The target is a DUF3343 domain-containing protein from Evtepia sp.

Target sequence: MMVYLIMCRSLTYAQRVANALERGGIPARVLRSPEELSPAGCSYSVKIAQRNLARALTILHGARLPYLGIYVNSAGYGYQEVTP

Starting antibody Fv, numbered sequentially along each chain: VH: EVQLVESGGVVVQPGGSLRLSCAASGFTFSDRAMSWVRQAPGKGLEWVSLISLDGSYTYYADSVKGRFTISRDNSKNSLYLQMSSLRAEDTALYYCASIVKEPGKFTGFLMDVWGKGTTVTVSS VL: DIQMTQSPSSLSASVGDRVTITCQASQVIFTWLNWYQQKPGKAPKLLIYDASKLYTGVPSRFSGSGSGTDFTFTISSLQPEDIATYYCQQAIILPITFGPGTKVDIK

Computed backbone of the complex, before any changes:
């Protein structure tokens, strides 16, 4: 299954993002960002299924929750930034 | 030149099986995700399946899950579609297509190179 | 799944006319929308990607615009070789889905 990572600057922001998505019925999981996306190892991401991306972004933009970027590792191309 | 050539389309009976092939040339095949798209006579385009660069991830339309299997052999620059439990509604022209490789940013699932298609007819 | 619709289903226009086709997605897809041209008896060809970007080698009379759910494809001056069916396609999620197509003919 293809998944997306919503990269956040801190654990606190990642948890706020995940909580908002869960309240909206979107399963969301906080994890430490993959090393290739955060070489300093200081960021956290929220993992969601690809089918939920559009709804997730609608929720986050409506709640004005900030994020650093959205990334996908699909089709074997490595992690690539997705521009909403 | 960049080219995709499908083969293997024939007339088969309902419940039958068939394997389609797609031969690629003129580009680095192992750098591209690949897709099958079909078009029933007089109808629009319907996505069927997609496979990742190294074959480790496969994806299917609900209408074909459990009946079709996509695969690739990068050493032979070849893409395959194994079809089983064929139904009349699978009758279509089947295209293979490559997914654009873009450095840096994912621009979605776009198909830049298409073959000419191979016709599958499922009839009793 | 994301359903795609197109308007009109068909149209006829004269050489030199401006032709406009619209496409609507059932969910927000941002700018992840592609346009394909399929001439009679031929495979589809990619014309526009990311809503508005011209694919390599595509004539500049073709253009696209829009974001969110509403998208427009324009041929600024219709040519005889533009007789084809045009499909929009959302590119954001699997399953990949296409619009039903718009058939463009010359009067």
């Amino acid at each position: 299954m293809m998944v997306y990572l919503i990269m956040c600057r801190s654990l606190t922001y990642a948890q706020r993002v995940a909580n908002a998505l869960e309240r909206g019925g979107i399963p969301a999981r906080v994890l430490r960002s993959p090393e290739e996306l955060s070489p300093a190892g200081c960021s956290y991401s929220v993992k969601i299924a690809q089918r939920n991306l559009a709804r997730a972004l609608t929720i986050l933009h409506g709640a004005r929750l900030p994020y650093l970027g959205i990334y996908v590792n699909s089709a074997g191309y490595g992690y690539q930034e997705v521009t909403p | 030149e960049v080219q995709l050539v499908e083969s293997g389309g024939v007339v088969v009976q309902p419940g039958g099986s068939l394997r389609l092939s797609c031969a690629a040339s003129g580009f680095t095949f192992s750098d591209r995700a690949m897709s099958w798209v079909r078009q029933a006579p007089g109808k629009g385009l319907e996505w069927v399946s997609l496979i990742s660069l190294d074959g480790s991830y496969t994806y299917y339309a609900d209408s074909v899950k459990g009946r079709f299997t996509i695969s690739r052999d990068n050493s032979k620059n070849s893409l395959y579609l194994q079809m089983s439990s064929l139904r009349a509604e699978d009758t279509a022209l089947y295209y293979c297509a490559s997914i654009v490789k873009e450095p840096g940013k994912f621009t979605g699932f776009l198909m830049d190179v298409w073959g000419k298609g191979t016709t599958v007819t499922v009839s009793s | 799944d994301i359903q795609m619709t197109q308007s009109p289903s068909s149209l006829s226009a004269s050489v030199g006319d401006r032709v406009t086709i619209t496409c609507q997605a059932s969910q927000v897809i941002f700018t992840w929308l592609n346009w394909y041209q399929q001439k009679p008896g031929k495979a589809p060809k990619l014309l526009i990607y990311d809503a508005s970007k011209l694919y390599t080698g595509v004539p500049s009379r073709f253009s696209g615009s829009g974001s969110g759910t509403d998208f427009t494809f324009t041929i600024s001056s219709l040519q005889p070789e533009d007789i084809a069916t045009y499909y929009c396609q959302q590119a954001i999620i699997l399953p990949i889905t296409f619009g039903p197509g718009t058939k463009v003919d010359i009067k």

All structures and binding effects described here are computed predictions, not experimental measurements.

## Trial 1: Four swaps across both chains

This trial combined heavy-chain serine 52 to threonine, tyrosine 59 to aspartate and phenylalanine 106 to leucine with light-chain isoleucine 92 to valine. Heavy-chain Ser52 had rested against target Ala75, and Tyr59 had grazed target Met2. Heavy-chain Phe106 had packed against the target's Val72, Gln80 and Val82 and shared a backbone hydrogen bond with Glu81. Light-chain Ile92 had touched target Leu53, with a backbone bond to Tyr4.

Predicted binding was sharply reduced, and the starting design remained the parent. The variant had no reliable placement on the target. Shrinking several hydrophobic side chains may have removed too much packing, but no single swap could be blamed.

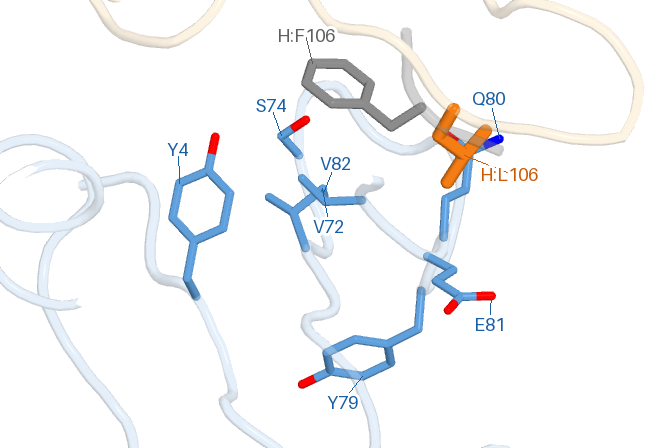
Heavy-chain phenylalanine 106 to leucine, overlaid on the parent's pose near target Val72, Gln80 and Val82, with the old side chain gray, the new one orange and the target blue. These views use one predicted model apiece and draw its polar contacts as dashes; the text follows the consensus of the predictions, so the two can differ.

## Trial 2: Heavy-chain 101

In CDR-H3, heavy-chain lysine 101 was swapped to asparagine. The lysine had lain against target Tyr77.

Predicted binding improved, making this the new parent. Asparagine kept that contact, while heavy-chain Ala33 reached target Ala75, heavy-chain Phe109 reached target Ser74, and heavy-chain Tyr59 bonded to the Ser74 backbone. A shorter, neutral side chain probably let the antibody settle closer to this target loop.

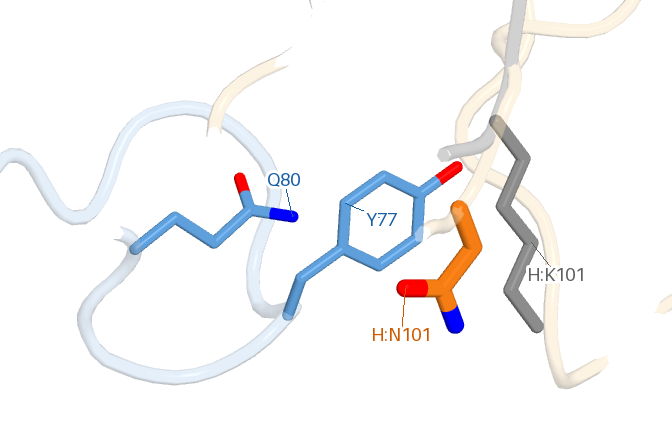
Heavy-chain lysine 101 to asparagine, with target Tyr77 and Gln80.

## Trial 3: Heavy-chain 104

Heavy-chain glycine 104, which shared a backbone hydrogen bond with target Glu81, became proline.

The variant was predicted to bind worse and was dropped. The Glu81 bond survived and heavy-chain Asn101 gained one to target Gln80, but heavy-chain Glu102 lost its own bond to Gln80. Heavy-chain Ala33 and Tyr59 also let go of target Ala75 and Ser74. Proline's ring restricts the backbone and may have shifted the loop.

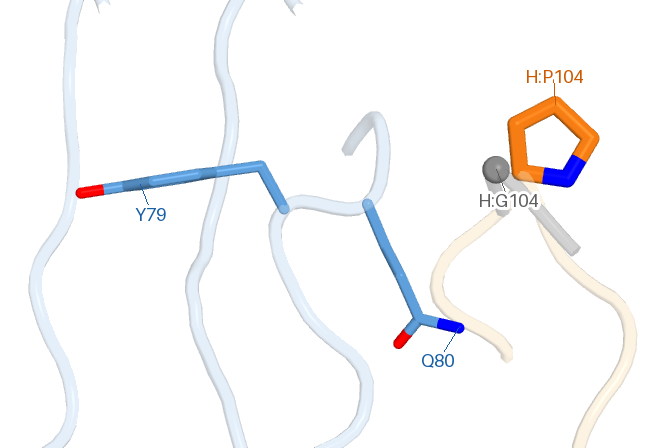
Heavy-chain glycine 104 to proline, with target Tyr79 and Gln80.

## Trial 4: Heavy-chain 32, 33 and 50, light-chain 93

Heavy-chain arginine 32 to tyrosine, alanine 33 to isoleucine and leucine 50 to asparagine came with light-chain isoleucine 93 to proline. Heavy-chain Arg32 and Leu50 had only brushed target Tyr77 and Ser74, respectively. Heavy-chain Ala33 had packed against target Ala75 and Tyr77, bonding to the latter through its backbone, and light-chain Ile93 had touched target Gln50.

Predicted binding was reduced, so the parent stayed. Heavy-chain Ile33 kept only the Tyr77 packing, heavy-chain Asn50 had no lasting contact, and light-chain Pro93 merely skimmed the target. Despite new heavy-chain contacts at target Met1 and Met2, hydrogen bonds to target Ser74 and Tyr77 disappeared. Crowding by the branched isoleucine was one possible cause among several.

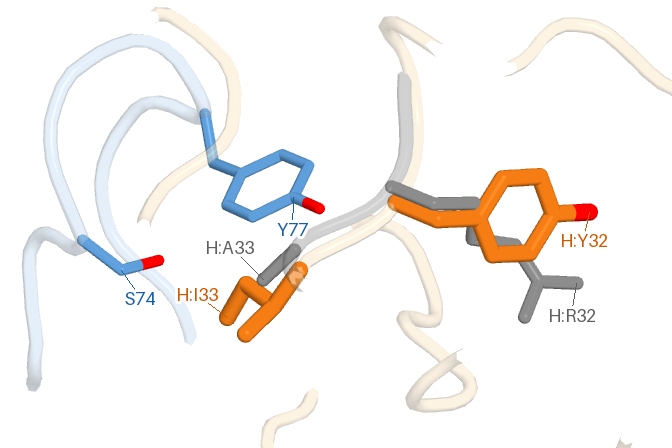
Heavy-chain alanine 33 to isoleucine and arginine 32 to tyrosine near target Ser74 and Tyr77, with the parent overlaid on the new pose.

## Trial 5: Heavy-chain 104 again

This time heavy-chain glycine 104, the backbone partner of target Glu81, became histidine.

Predicted binding was essentially unchanged, and glycine was retained. The backbone bond persisted and histidine added nothing. Since a large side chain fitted, proline's problem was more likely backbone geometry than size.

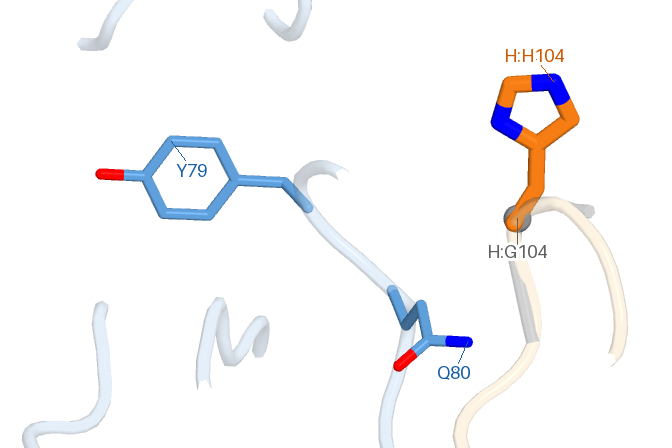
Heavy-chain glycine 104 to histidine, with target Tyr79 and Gln80.

## Trial 6: Heavy-chain 99

The swap was heavy-chain isoleucine 99 to asparagine, at a residue whose backbone hydrogen-bonded to target Tyr77.

This design was predicted to bind worse and was set aside. That bond held and heavy-chain Asn101 gained one to target Gln80, but heavy-chain Ala33 and Tyr59 again lost target Ala75 and Ser74. Isoleucine's hydrophobic bulk may have supported the antibody's own loops.

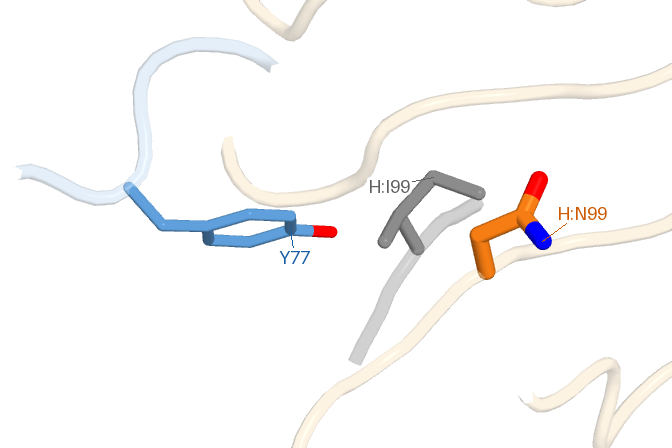
Heavy-chain isoleucine 99 to asparagine, with target Tyr77.

## Trial 7: Light-chain 32, 92 and 93

The swaps were light-chain tryptophan 32 to tyrosine, isoleucine 92 to leucine and isoleucine 93 to glutamine. Trp32 had packed against target Val82 and Thr83 and bonded to the Thr83 backbone. Ile92 had contacted target Tyr4 and Leu53, and Ile93 target Gln50.

Predicted binding improved, and all three entered the parent. Light-chain Gln93 packed against target Tyr4 and Arg51 and hydrogen-bonded to the backbone of target Arg51, Leu53 and Ala54. Light-chain Leu92 added target Ala54, while light-chain Tyr32 preserved the Val82 packing and Thr83 bond. Target Arg51 also formed salt bridges with heavy-chain Asp62 and light-chain Asp1, although light-chain Leu94 lost its bond to target Gln50.

Glutamine's amide can both donate and accept hydrogen bonds, which plausibly suited the exposed backbone where a target helix begins. Its contribution was not tested alone.

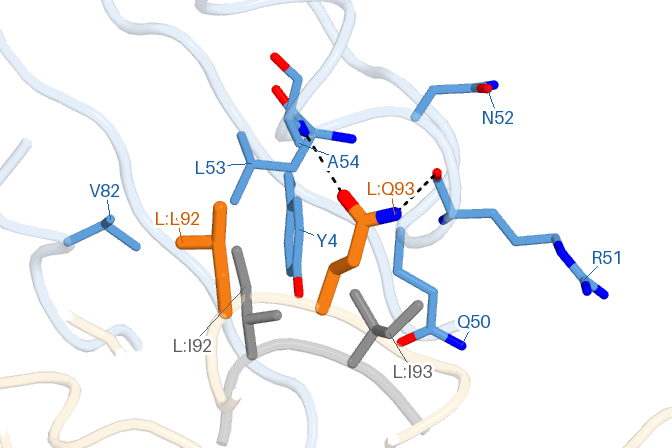
Light-chain isoleucine 93 to glutamine and isoleucine 92 to leucine, with target Tyr4 and Gln50 through Ala54.

## Trial 8: Light-chain 30

Light-chain phenylalanine 30 became tyrosine. Its ring had sat against the target's Leu57, His61 and Pro84.

The variant was predicted to bind better and took over as parent. Tyrosine kept all that packing and hydrogen-bonded to target His61, while light-chain Pro95 came against target Arg51. The likely benefit was a hydroxyl that found a polar partner without disturbing the ring's fit.

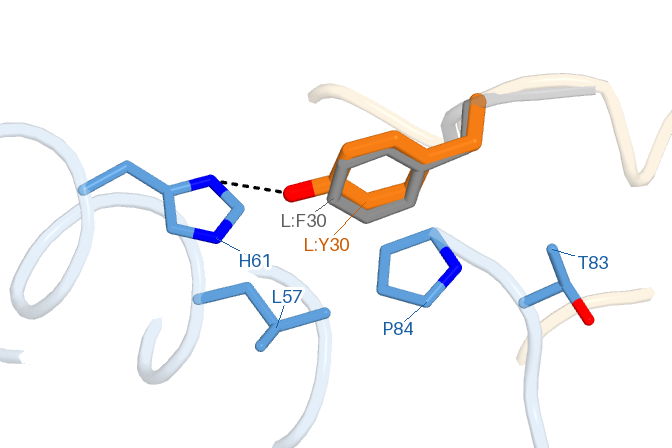
Light-chain phenylalanine 30 to tyrosine, with target Leu57, His61 and Pro84.

## Trial 9: Heavy-chain 52

Heavy-chain serine 52, which touched target Ala75, was swapped to arginine.

Predicted binding stayed about level, so the parent was kept. Arginine stretched along target Asn73, Ala75 and Gly76 and bonded to the backbone of Asn73 and Ser74. Heavy-chain Tyr59, however, lost a bond it had been making to the target's Met2 backbone, perhaps offsetting the gain.

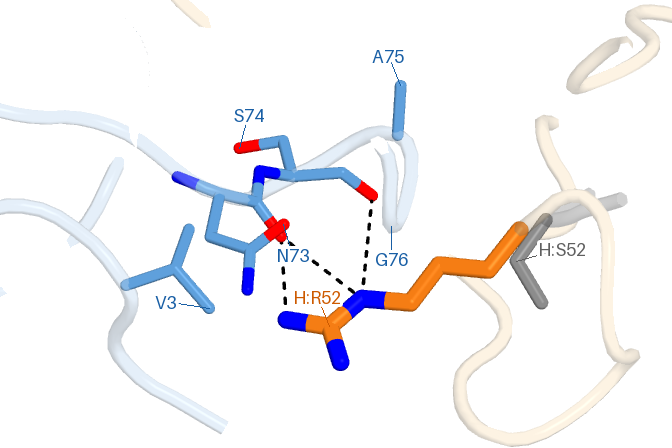
Heavy-chain serine 52 to arginine, with target Asn73 through Gly76.

## Trial 10: Heavy-chain 31, 52 and 102

Heavy-chain serine 52 to arginine returned with heavy-chain aspartate 31 to serine and glutamate 102 to proline. Ser52 had touched target Ala75, Asp31 had grazed target Tyr77, and the Glu102 backbone had bonded to target Gln80.

Predicted binding was effectively unchanged, and none was adopted. Heavy-chain Arg52 again lay along the target's Asn73 loop, and heavy-chain Pro102 kept the Gln80 bond. Heavy-chain Leu53 and Pro103 gained packing, but heavy-chain Ala33 and Ile99 lost their bonds to target Tyr77, suggesting an even trade.

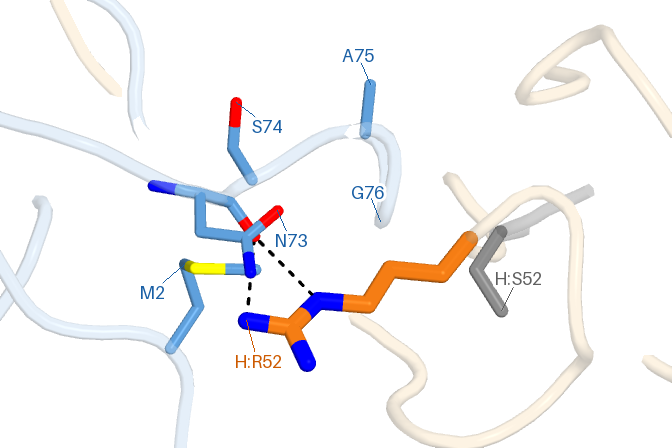
Heavy-chain serine 52 to arginine, with target Met2 and Asn73 through Gly76.

## Trial 11: Heavy-chain 57

Heavy-chain tyrosine 57, packed against target Met1 and Ala75, became aspartate.

The swap left predicted binding about the same and was not kept. Aspartate still touched Met1 and bonded to its backbone, but gave up Ala75. The new bond apparently just compensated for the missing ring.

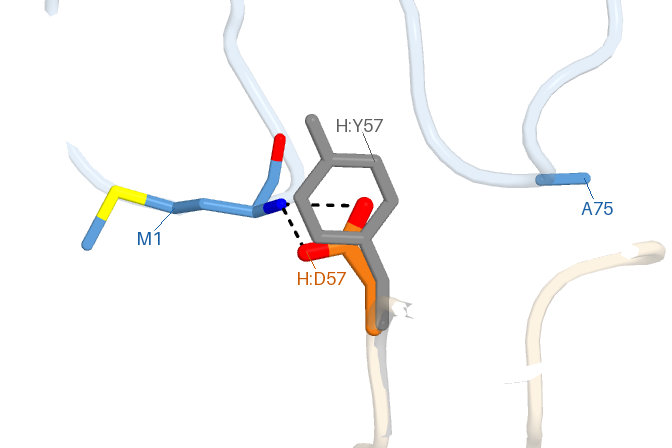
Heavy-chain tyrosine 57 to aspartate, with target Met1 and Ala75.

## Trial 12: Heavy-chain 31

Heavy-chain aspartate 31 to serine was tried alone. The aspartate had made only glancing contact with target Tyr77.

With predicted binding little changed, the parent stood. Serine was equally peripheral, which probably explained the indifference, and a new contact between heavy-chain Tyr59 and target Gln50 brought no evident benefit.

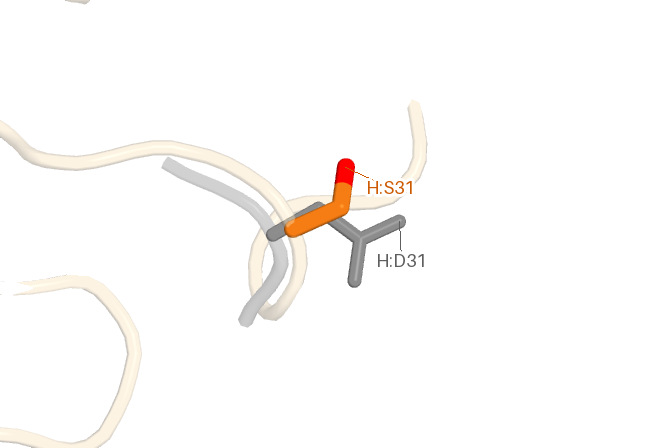
Heavy-chain aspartate 31 to serine, with no target residue close enough to draw.

## Trial 13: Heavy-chain 57 again

Heavy-chain tyrosine 57 was swapped to glutamate, replacing the ring that touched target Met1 and Ala75.

The variant was predicted to bind about as well as the parent, which remained in place. Like aspartate, glutamate traded Ala75 for a bond to the Met1 backbone, so its extra reach seemed irrelevant.

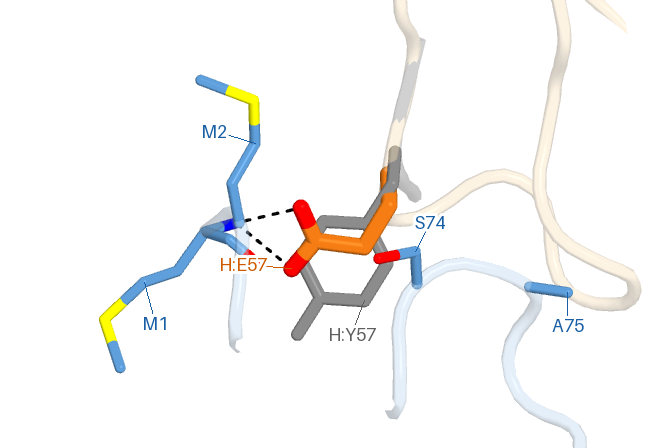
Heavy-chain tyrosine 57 to glutamate, with target Met1, Met2, Ser74 and Ala75.

## Trial 14: Heavy-chain 52, 57, 102 and 107

This trial joined heavy-chain serine 52 to arginine, tyrosine 57 to aspartate, glutamate 102 to proline and threonine 107 to isoleucine. Ser52 and Tyr57 had shared target Ala75, with Tyr57 also touching target Met1. Glu102 had bonded to target Gln80, and Thr107 had no persistent contact.

Predicted binding improved, and all four were carried forward. Heavy-chain Arg52 now spanned target Met1, Met2, Ala75 and Gly76, bonding to the backbone of Met1 and Asn73. Heavy-chain Asp57 also bonded to Met1, Pro102 kept the Gln80 bond, and Ile107 stayed clear of the target. Heavy-chain packing around target Ser74 and Ala75 grew, while the Tyr77 bonds from heavy-chain Ala33 and Ile99 vanished.

Neither Arg52 nor Asp57 had helped alone. Removing the tyrosine may have opened room for arginine beside an opposite charge, but Pro102 and Ile107 could also have contributed by shaping CDR-H3.

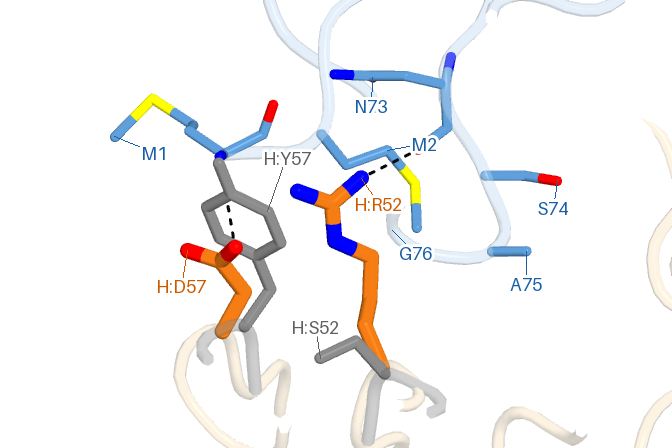
Heavy-chain serine 52 to arginine and tyrosine 57 to aspartate, with target Met1, Met2 and Asn73 through Gly76.

## Trial 15: Heavy-chain 57 and 105, light-chain 32 and 94

Heavy-chain aspartate 57 to arginine and lysine 105 to arginine accompanied light-chain tyrosine 32 to phenylalanine and leucine 94 to serine. Heavy-chain Asp57 had bonded to target Met1, and Lys105 had brushed target Gln80, Glu81 and Thr83. Light-chain Tyr32 had contacted target Val82 and Thr83, and Leu94 target Met2 and Gln50.

The variant was predicted to bind far worse and was discarded. Heavy-chain Arg57 lost the Met1 bond, and Arg105 remained marginal. Light-chain Phe32, lacking a hydroxyl, lost the Thr83 bond. Light-chain Ser94 and heavy-chain Arg52 and Tyr59 all lost contacts with target Met2. These losses probably compounded, perhaps alongside repulsion between heavy-chain Arg52 and Arg57.

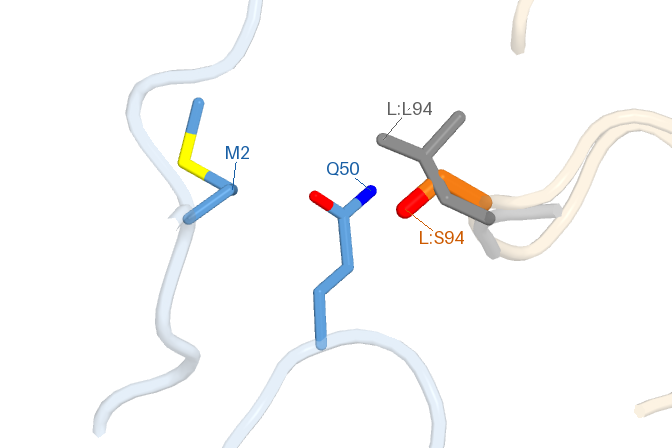
Light-chain leucine 94 to serine, with target Met2 and Gln50.

## The resulting design

The best design came from trial 14 and was predicted to bind far better than the starting antibody, with a confidently modelled interface. It carried heavy-chain Arg52, Asp57, Asn101, Pro102 and Ile107, and light-chain Tyr30, Tyr32, Leu92 and Gln93.

Final sequence: VH: EVQLVESGGVVVQPGGSLRLSCAASGFTFSDRAMSWVRQAPGKGLEWVSLIRLDGSDTYYADSVKGRFTISRDNSKNSLYLQMSSLRAEDTALYYCASIVNPPGKFIGFLMDVWGKGTTVTVSS VL: DIQMTQSPSSLSASVGDRVTITCQASQVIYTYLNWYQQKPGKAPKLLIYDASKLYTGVPSRFSGSGSGTDFTFTISSLQPEDIATYYCQQALQLPITFGPGTKVDIK

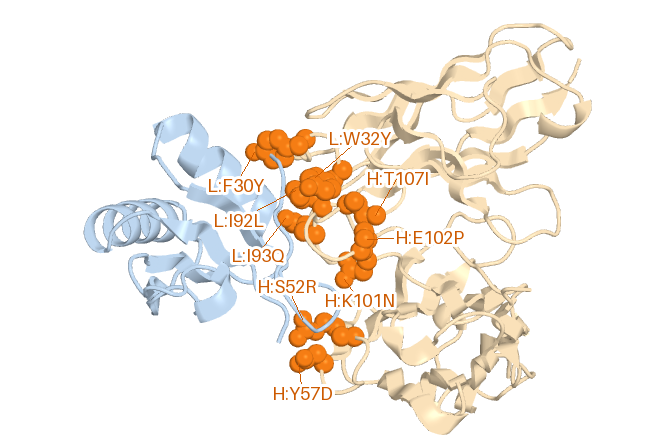
The final complex, with the target pale blue, the antibody pale orange and the changed side chains as orange spheres.

## What this target wants

The predictions favored hydrophobic packing paired with hydrogen bonds, often to the target's backbone. On the light chain, that meant tyrosine at 30 for target Leu57, His61 and Pro84, and a hydrogen-bonding aromatic at 32 for target Val82 and Thr83. Light-chain leucines at 92 and 94 covered target Leu53 and Met2, with glutamine at 93 meeting the backbone around target Arg51. Aspartates at light-chain 1 and heavy-chain 62 matched that arginine's charge.

On the heavy chain, the predictions favored a short, neutral asparagine at 101 near the target's Ser74 loop, and retained phenylalanine at 106 against target Val72 and Val82. Heavy-chain Arg52 and Asp57 engaged the target's first residues, but paid off only in a combination that included Pro102 and Ile107.

The clearest swaps to avoid were proline at heavy-chain 104 and asparagine at heavy-chain 99, each of which reduced predicted binding alone. Shrinking heavy-chain Phe106 or light-chain Leu94, enlarging heavy-chain Ala33, removing the light-chain Tyr32 hydroxyl and putting arginine at heavy-chain 57 were disfavored only within groups, so those warnings are less certain.